# Varying a minibinder against ribosomal protein uL29

The target was large ribosomal subunit protein uL29 from Sphingopyxis alaskensis.

Target sequence: MAKTDDFKAKTDDQLAEQLGELKREAFNLRFQAATGQLEKASRVKEVRRSIARIKTVQTERARSAAK

Starting binder sequence: SAEELAAELLRMLKRIIADIKDRDFAAAWRGFNAFKRKVLAESSQLKPVDARFFLKQIPKIEDALIQLEAESRRRNNQ

The two are predicted to dock like this:
């Protein structure tokens, strides 16, 4: 309850931009795992979680706009 | 569209990663060469941030393939 989802405060354009950044980071982490040493395994979980949160906000906004 | 092109390029990258994980260098090189040609031909259709990202992957993946394949050859030649 005390936690506010920072993504809910962002505009649609800001969400799309941040989603792109996180997808690029997710690729970099995957590449590190496949070719060498993954240095921050906890970051993989954080990135995936943030992507999921953004997609949830986008879906809820799309549903609200369709009404 | 720019978003559709970026999504396609990202799918190509994910396939290259899968081939690298399997150490299937023939498939990885084929996928890399296709990705490189598409990025160089179409990068002007991407948002600037995406174009920079995909262009940066070209030397990164090429160097990794050369290094990993050379390591494989050393093991095979011993």
């Amino acid at each position: 309850m005390a936690k506010t989802d920072d993504f809910k405060a962002k505009t649609d354009d800001q969400l799309a931009e941040q989603l792109g950044e996180l997808k690029r980071e997710a690729f970099n982490l995957r590449f590190q795992a496949a070719t060498g040493q993954l240095e921050k395994a906890s970051r993989v979980k954080e990135v995936r979680r943030s992507i999921a949160r953004i997609k949830t906000v986008q879906t809820e906004r799309a549903r609200s706009a369709a009404k | 569209s720019a978003e559709e092109l970026a999504a396609e390029l990202l799918r190509m990258l994910k396939r290259i990663i899968a081939d690298i994980k399997d150490r299937d260098f023939a498939a990885a090189w084929r996928g890399f060469n296709a990705f490189k040609r598409k990025v160089l031909a179409e990068s002007s259709q991407l948002k600037p941030v995406d174009a920079r990202f995909f262009l940066k992957q070209i030397p990164k993946i090429e160097d990794a393939l050369i290094q990993l394949e050379a390591e494989s050859r050393r093991r095979n030649n011993q």

All structures and binding outcomes here were computed, with no experimental measurements behind them.

## 1. S72Q

With S72Q, predicted binding to the target held about steady. The binder's Ser72, on helix 3, made no lasting contact with the target, and neither did the longer glutamine. Exchanging polar side chains away from the interface apparently mattered little, and the starting design remained the current lead.

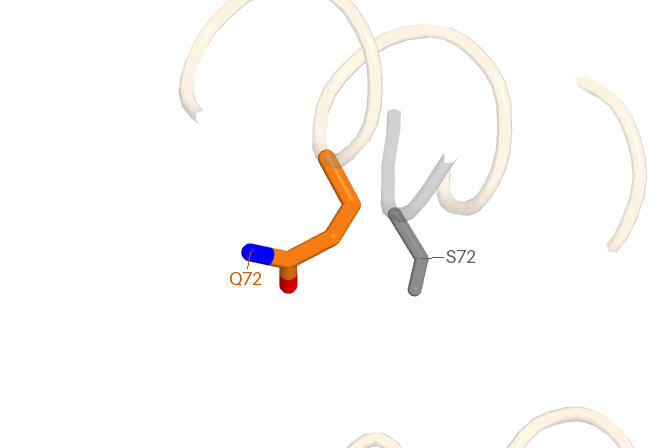
S72Q, with no target residue near enough to draw; close-ups show the old side chain in gray, the new one in orange and any target residues in blue. Only one of the repeated predictions is pictured each time, with dashes for its possible hydrogen bonds; some don't hold up in repeat predictions, and the text doesn't count them.

## 2. D50Q

The D50Q mutant came out roughly level with the current lead in predicted affinity. Asp50, on binder helix 3, had formed a salt bridge with the target's Arg24, whereas the neutral glutamine only grazed that arginine. The charge pair seemed dispensable, perhaps because water competes well for exposed charges. The substitution was not kept.

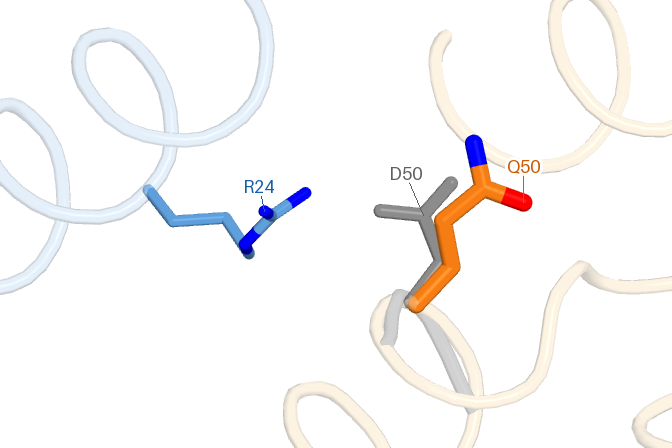
D50Q beside the target's Arg24.

## 3. K60W

The predicted change in binding for K60W was a large decrease. Lys60, on binder helix 3, had hydrogen-bonded to the target's Asn28 and rested against its Phe31. With tryptophan there, the binder could not be placed reliably. A rigid double ring was probably a poor substitute for a slender chain with a polar tip.

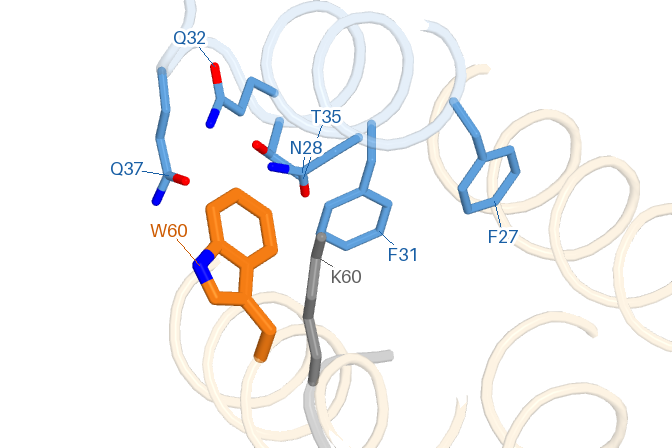
K60W among the target's Phe27, Asn28, Phe31, Gln32, Thr35 and Gln37.

## 4. K60N

When K60N was tried, modelled binding dropped, and no dependable bound structure emerged. Asparagine can form hydrogen bonds, but it is much shorter than lysine and may have been unable to reach the target's Asn28 while also covering its Phe31. Polarity alone did not seem enough, and the binder kept Lys60.

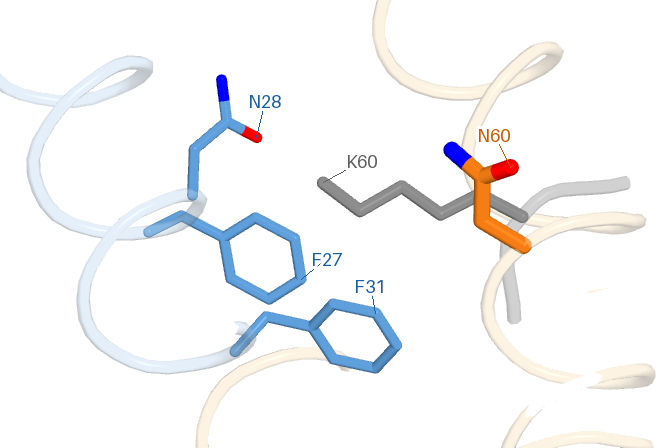
K60N near the target's Phe27, Asn28 and Phe31.

## 5. L13K+I17M

The L13K+I17M mutant showed a large loss of predicted affinity. On binder helix 1, Leu13 had lain against the target's Phe27, and Ile17 against its Phe27, Arg30 and Phe31. The mutant's position on the target was uncertain. Putting a charge into this greasy patch was a plausible cause, though the methionine's effect could not be separated from it.

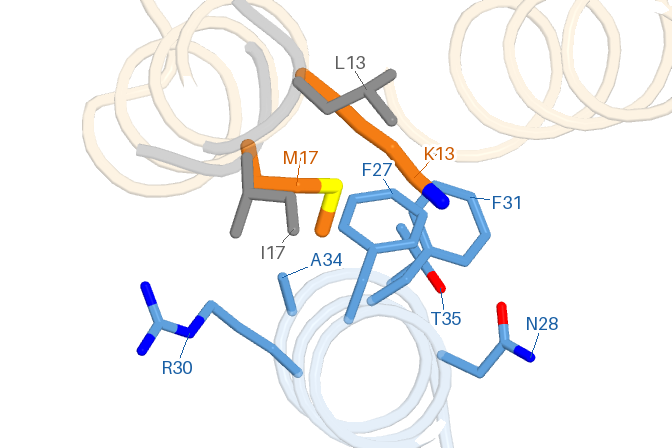
L13K+I17M laid onto the earlier design's pose, with target residues including Phe27, Arg30 and Phe31.

## 6. K60E+A64V

For K60E+A64V, the computed change in binding was a decrease. The binder's Lys60 and Ala64, a turn apart on helix 3, had both touched the target's Phe31, and the mutant gave no trustworthy complex. Glutamate shortened one side chain and reversed its charge, while valine added branched bulk to the other. Either could have disturbed the fit around the ring.

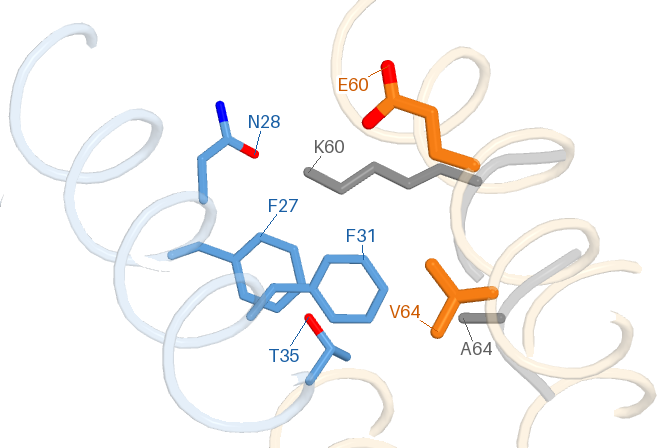
K60E+A64V with the target's Phe27, Asn28, Phe31 and Thr35.

## 7. F53L+I61V

With F53L+I61V, predicted binding fell sharply. On binder helix 3, Phe53 had leaned on the target's Arg24 and Phe27, and Ile61 on its Phe31. No clear binding arrangement was found for the mutant. Both replacements were hydrophobic but smaller, suggesting that size and shape mattered at one or both positions.

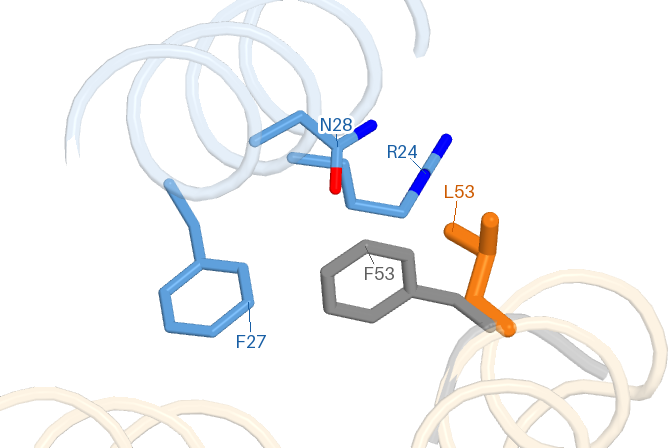
F53L superimposed on the earlier design's pose, beside the target's Arg24, Phe27 and Asn28.

## 8. R23F+L68V

The R23F+L68V mutant suffered a steep loss of predicted affinity. Arg23, in a binder loop, had hydrogen-bonded to the backbone of the target's Ala34, while Leu68 on binder helix 3 had touched the target's Thr35. The new contacts could not be established. Phenylalanine's side chain cannot donate that hydrogen bond and valine has less reach than leucine, so either may have contributed.

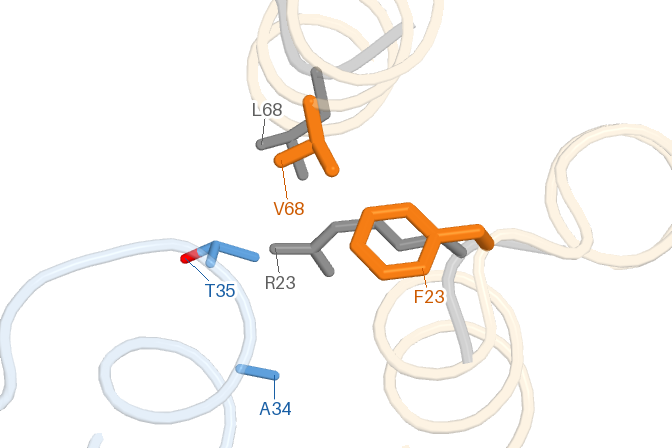
R23F+L68V laid onto the earlier design's pose, near the target's Ala34 and Thr35.

## 9. I17L

The predicted change in binding for I17L was an increase. On binder helix 1, leucine kept isoleucine's contacts with the target's Phe27, Arg30 and Phe31 and also reached its Ala34. Elsewhere, the binder's Leu10 met the target's Phe27, while the binder's Lys21 lost touch with the target's Ala34.

Leucine branches farther from the backbone than isoleucine and generally suits a helix better, which may have helped helix 1 settle against the target. This mutant became the current lead.

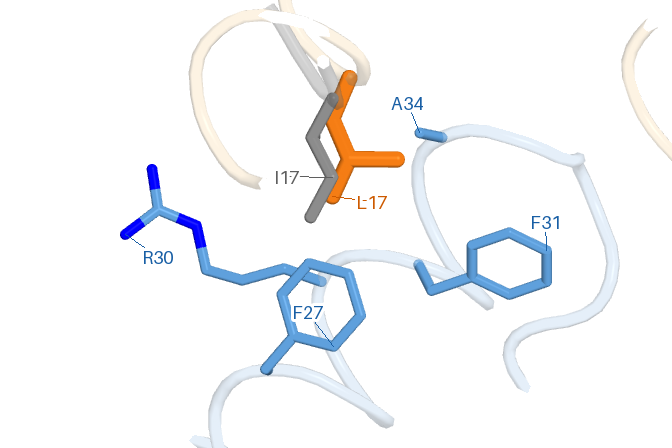
I17L with the target's Phe27, Arg30, Phe31 and Ala34.

## 10. L13Y

When L13Y was added to the current lead, modelled binding dropped steeply. The binder's Leu13 had nestled against the target's Phe27, but the tyrosine version could not be positioned with confidence. Aromatic rings often pair well, yet this site may have lacked room for a larger side chain or a partner for its hydroxyl.

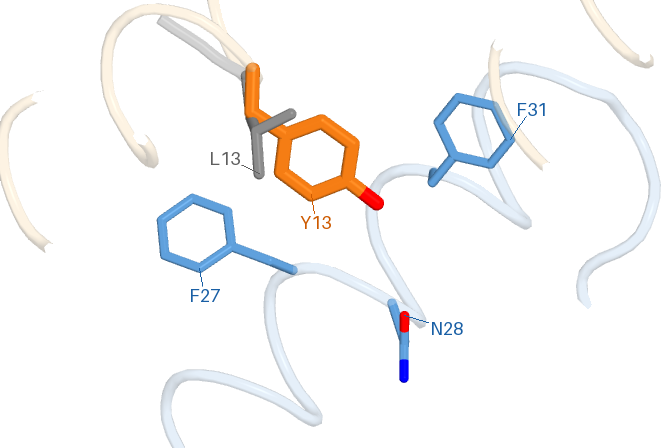
L13Y beside the target's Phe27, Asn28 and Phe31.

## 11. K60I

The K60I mutant brought a large loss in computed affinity and left the bound structure unresolved. Isoleucine offered hydrocarbon for the target's Phe31, but nothing to replace lysine's hydrogen bond to the target's Asn28. Together with the earlier substitutions, this suggested that binder position 60 needed both a long, flexible chain and a hydrogen-bonding tip.

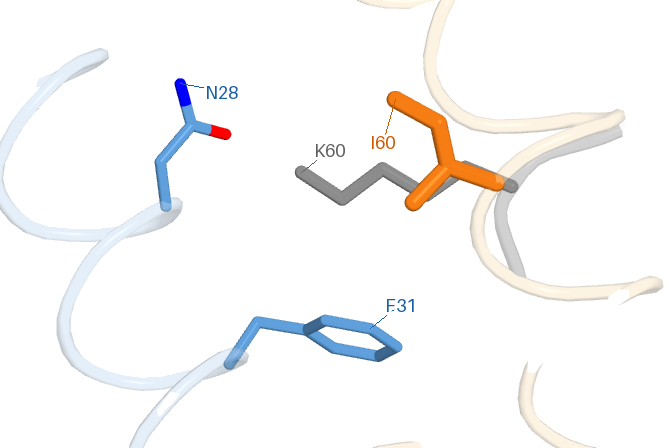
K60I next to the target's Asn28 and Phe31.

## 12. L17Q+K60S

For L17Q+K60S, the predicted effect on binding was a large decrease, with no reliable placement of the binder. Glutamine put a polar amide where the binder's Leu17 had met the target's Phe27, Arg30, Phe31 and Ala34, and serine lacked the reach of the binder's Lys60. Since replacing that lysine had been costly by itself, the result said little about glutamine.

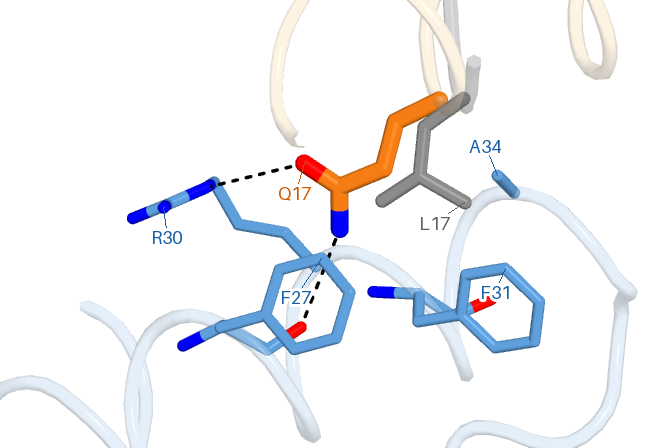
L17Q among the target's Phe27, Arg30, Phe31 and Ala34.

## 13. L13W+D50Q

With L13W+D50Q, modelled binding fell far below that of the current lead. The substitutions replaced the binder's leucine against the target's Phe27 and its aspartate paired with the target's Arg24, and no convincing complex resulted. D50Q alone had made little difference in the starting design, so the bulky tryptophan was the likelier cause, in keeping with L13Y.

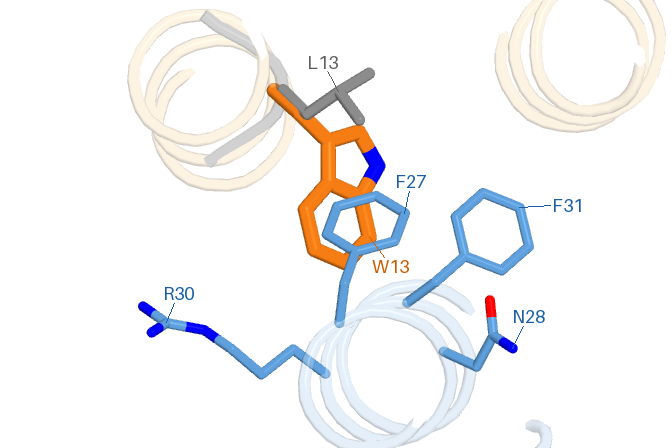
L13W overlaid on the earlier design's pose, with the target's Phe27, Asn28, Arg30 and Phe31.

## 14. F53R

The F53R mutant lost a great deal of predicted affinity. The binder's Phe53 had rested against the target's Arg24 and Phe27, and where the arginine would sit remained uncertain. It probably gave up favorable ring packing while bringing a positive charge close to the target's own arginine.

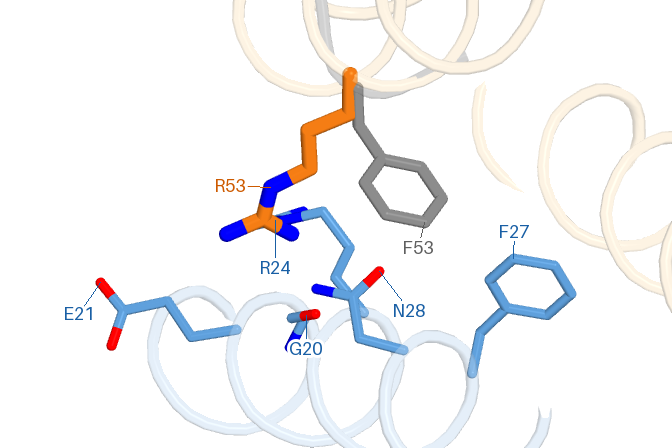
F53R laid onto the earlier design's pose, with target residues including Arg24, Phe27 and Asn28.

## 15. A7D

The computed change in binding for A7D was an increase. Ala7, early in binder helix 1, had made no stable contact, whereas aspartate formed a salt bridge with the target's Lys23. The binder's Leu10 shifted from the target's Phe27 to that same lysine, and the binder's Leu17 let go of the target's Ala34.

The new charge pair plausibly extended the interface and secured this end of the helix. A7D joined I17L in the current lead.

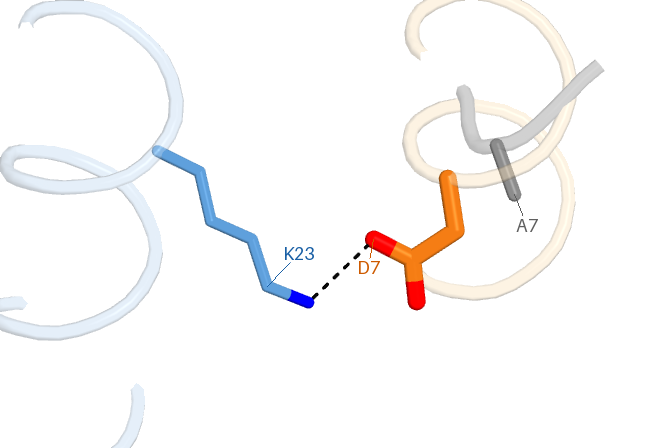
A7D beside the target's Lys23.

## 16. I61R

When I61R was tried, predicted binding dropped sharply. Ile61, on binder helix 3, had pressed against the target's Phe31, and the mutant had no well-defined binding position. Arginine can lie against aromatic rings, but here its length and the cost of shielding its charge from water probably outweighed any such benefit.

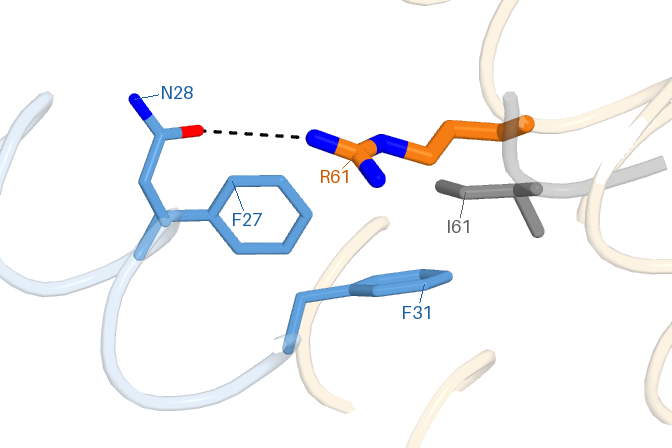
I61R near the target's Phe27, Asn28 and Phe31.

## 17. L10A

The L10A mutant showed a heavy loss of modelled affinity. Leu10, on binder helix 1, had lain against the target's Lys23, while alanine made no persistent contact. Lysine has a hydrocarbon stem that leucine can cover, so shortening the binder's side chain likely removed useful packing beside the salt bridge made by its Asp7.

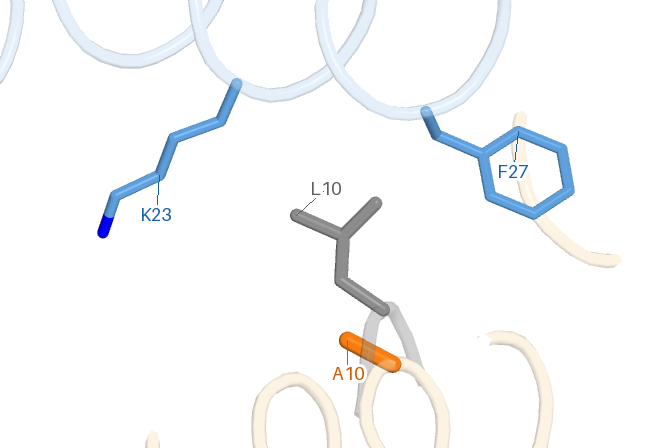
L10A with the target's Lys23 and Phe27.

## 18. L17A+A18D

For L17A+A18D, the predicted change in binding was an increase. On binder helix 1, Ala17 kept leucine's contact with the target's Arg30 but gave up those with its Phe27 and Phe31. Binder position 18, previously without a steady partner, gained a salt bridge to that arginine. The binder's Ile20 also picked up the target's Phe31 and Ala34, and the binder's Lys21 returned to that alanine.

The smaller side chain may have let the helix sit closer while aspartate supplied a complementary charge. Neither substitution was tested alone, so the gain belonged to the pair, and both entered the current lead.

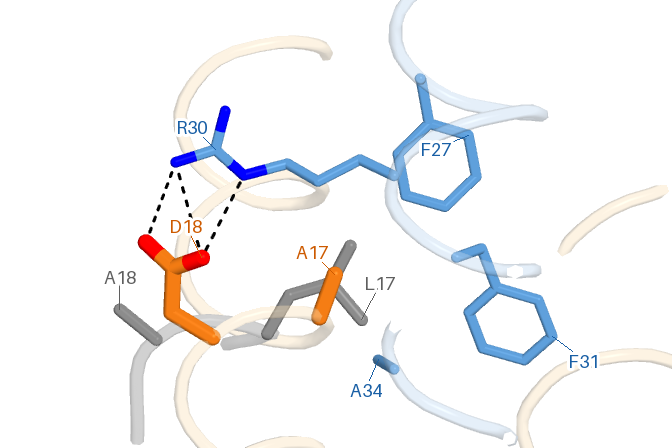
L17A+A18D with the target's Phe27, Arg30, Phe31 and Ala34.

## 19. D7E+F53A

With D7E+F53A, computed binding fell steeply. The binder's Asp7 had paired with the target's Lys23, and the binder's Phe53 had covered the target's Arg24 and Phe27. The mutant could not be reliably placed. Glutamate preserved the charge whereas alanine removed an entire ring, making F53A the likelier cause, though this was not isolated. Neither substitution was kept.

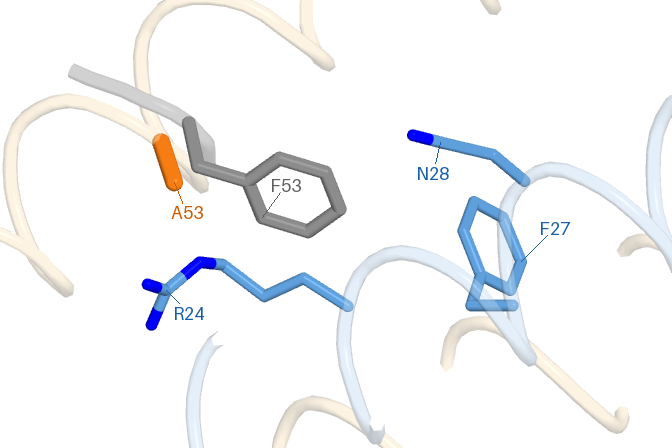
F53A beside the target's Arg24, Phe27 and Asn28.

## What this target wants from a binder

The best design overall was mutant 18, which carried A7D+I17A+A18D relative to the start. It ranked far above the starting design in predicted binding, and its interface was modelled with confidence.

Final binder sequence: SAEELADELLRMLKRIADDIKDRDFAAAWRGFNAFKRKVLAESSQLKPVDARFFLKQIPKIEDALIQLEAESRRRNNQ

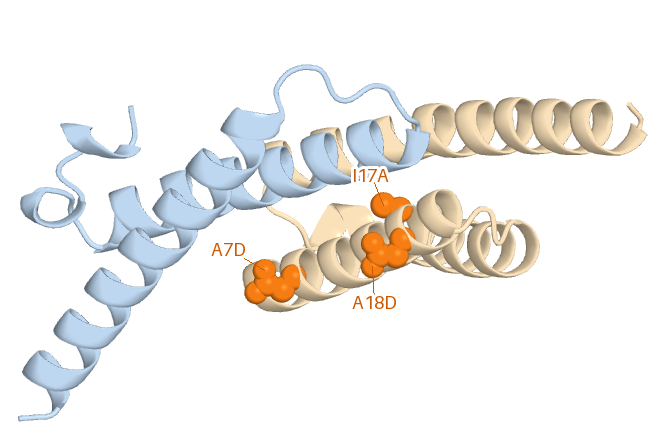
The whole final complex, with the target in pale blue, the binder in pale orange and the side chains that differ from the start as orange spheres.

The predictions favored a closely fitted hydrophobic surface around the target's Phe27 and Phe31, built from the binder's Leu13, Ile20, Phe53, Ile61 and Ala64. At binder position 60, lysine outranked every replacement tried, probably because it could both lie against the target's Phe31 and hydrogen-bond to its Asn28.

Around that core, they favored acidic side chains facing the target's basic ones. The binder's Asp7, supported by its Leu10, engaged the target's Lys23, and the binder's Asp18, introduced with Ala17, engaged the target's Arg30. Not every salt bridge counted equally, since the one from the binder's Asp50 to the target's Arg24 could be lost at little predicted cost. The binder's Arg23 retained its hydrogen bond to the target's backbone at Ala34, though its value was never tested alone.

The predictions argued against large rings at binder position 13, positive charge in place of the core's hydrophobic residues, and trimming the binder's Leu10 or, on the evidence of paired substitutions, its Phe53. They favored preserving that core and adding complementary charges along helix 1.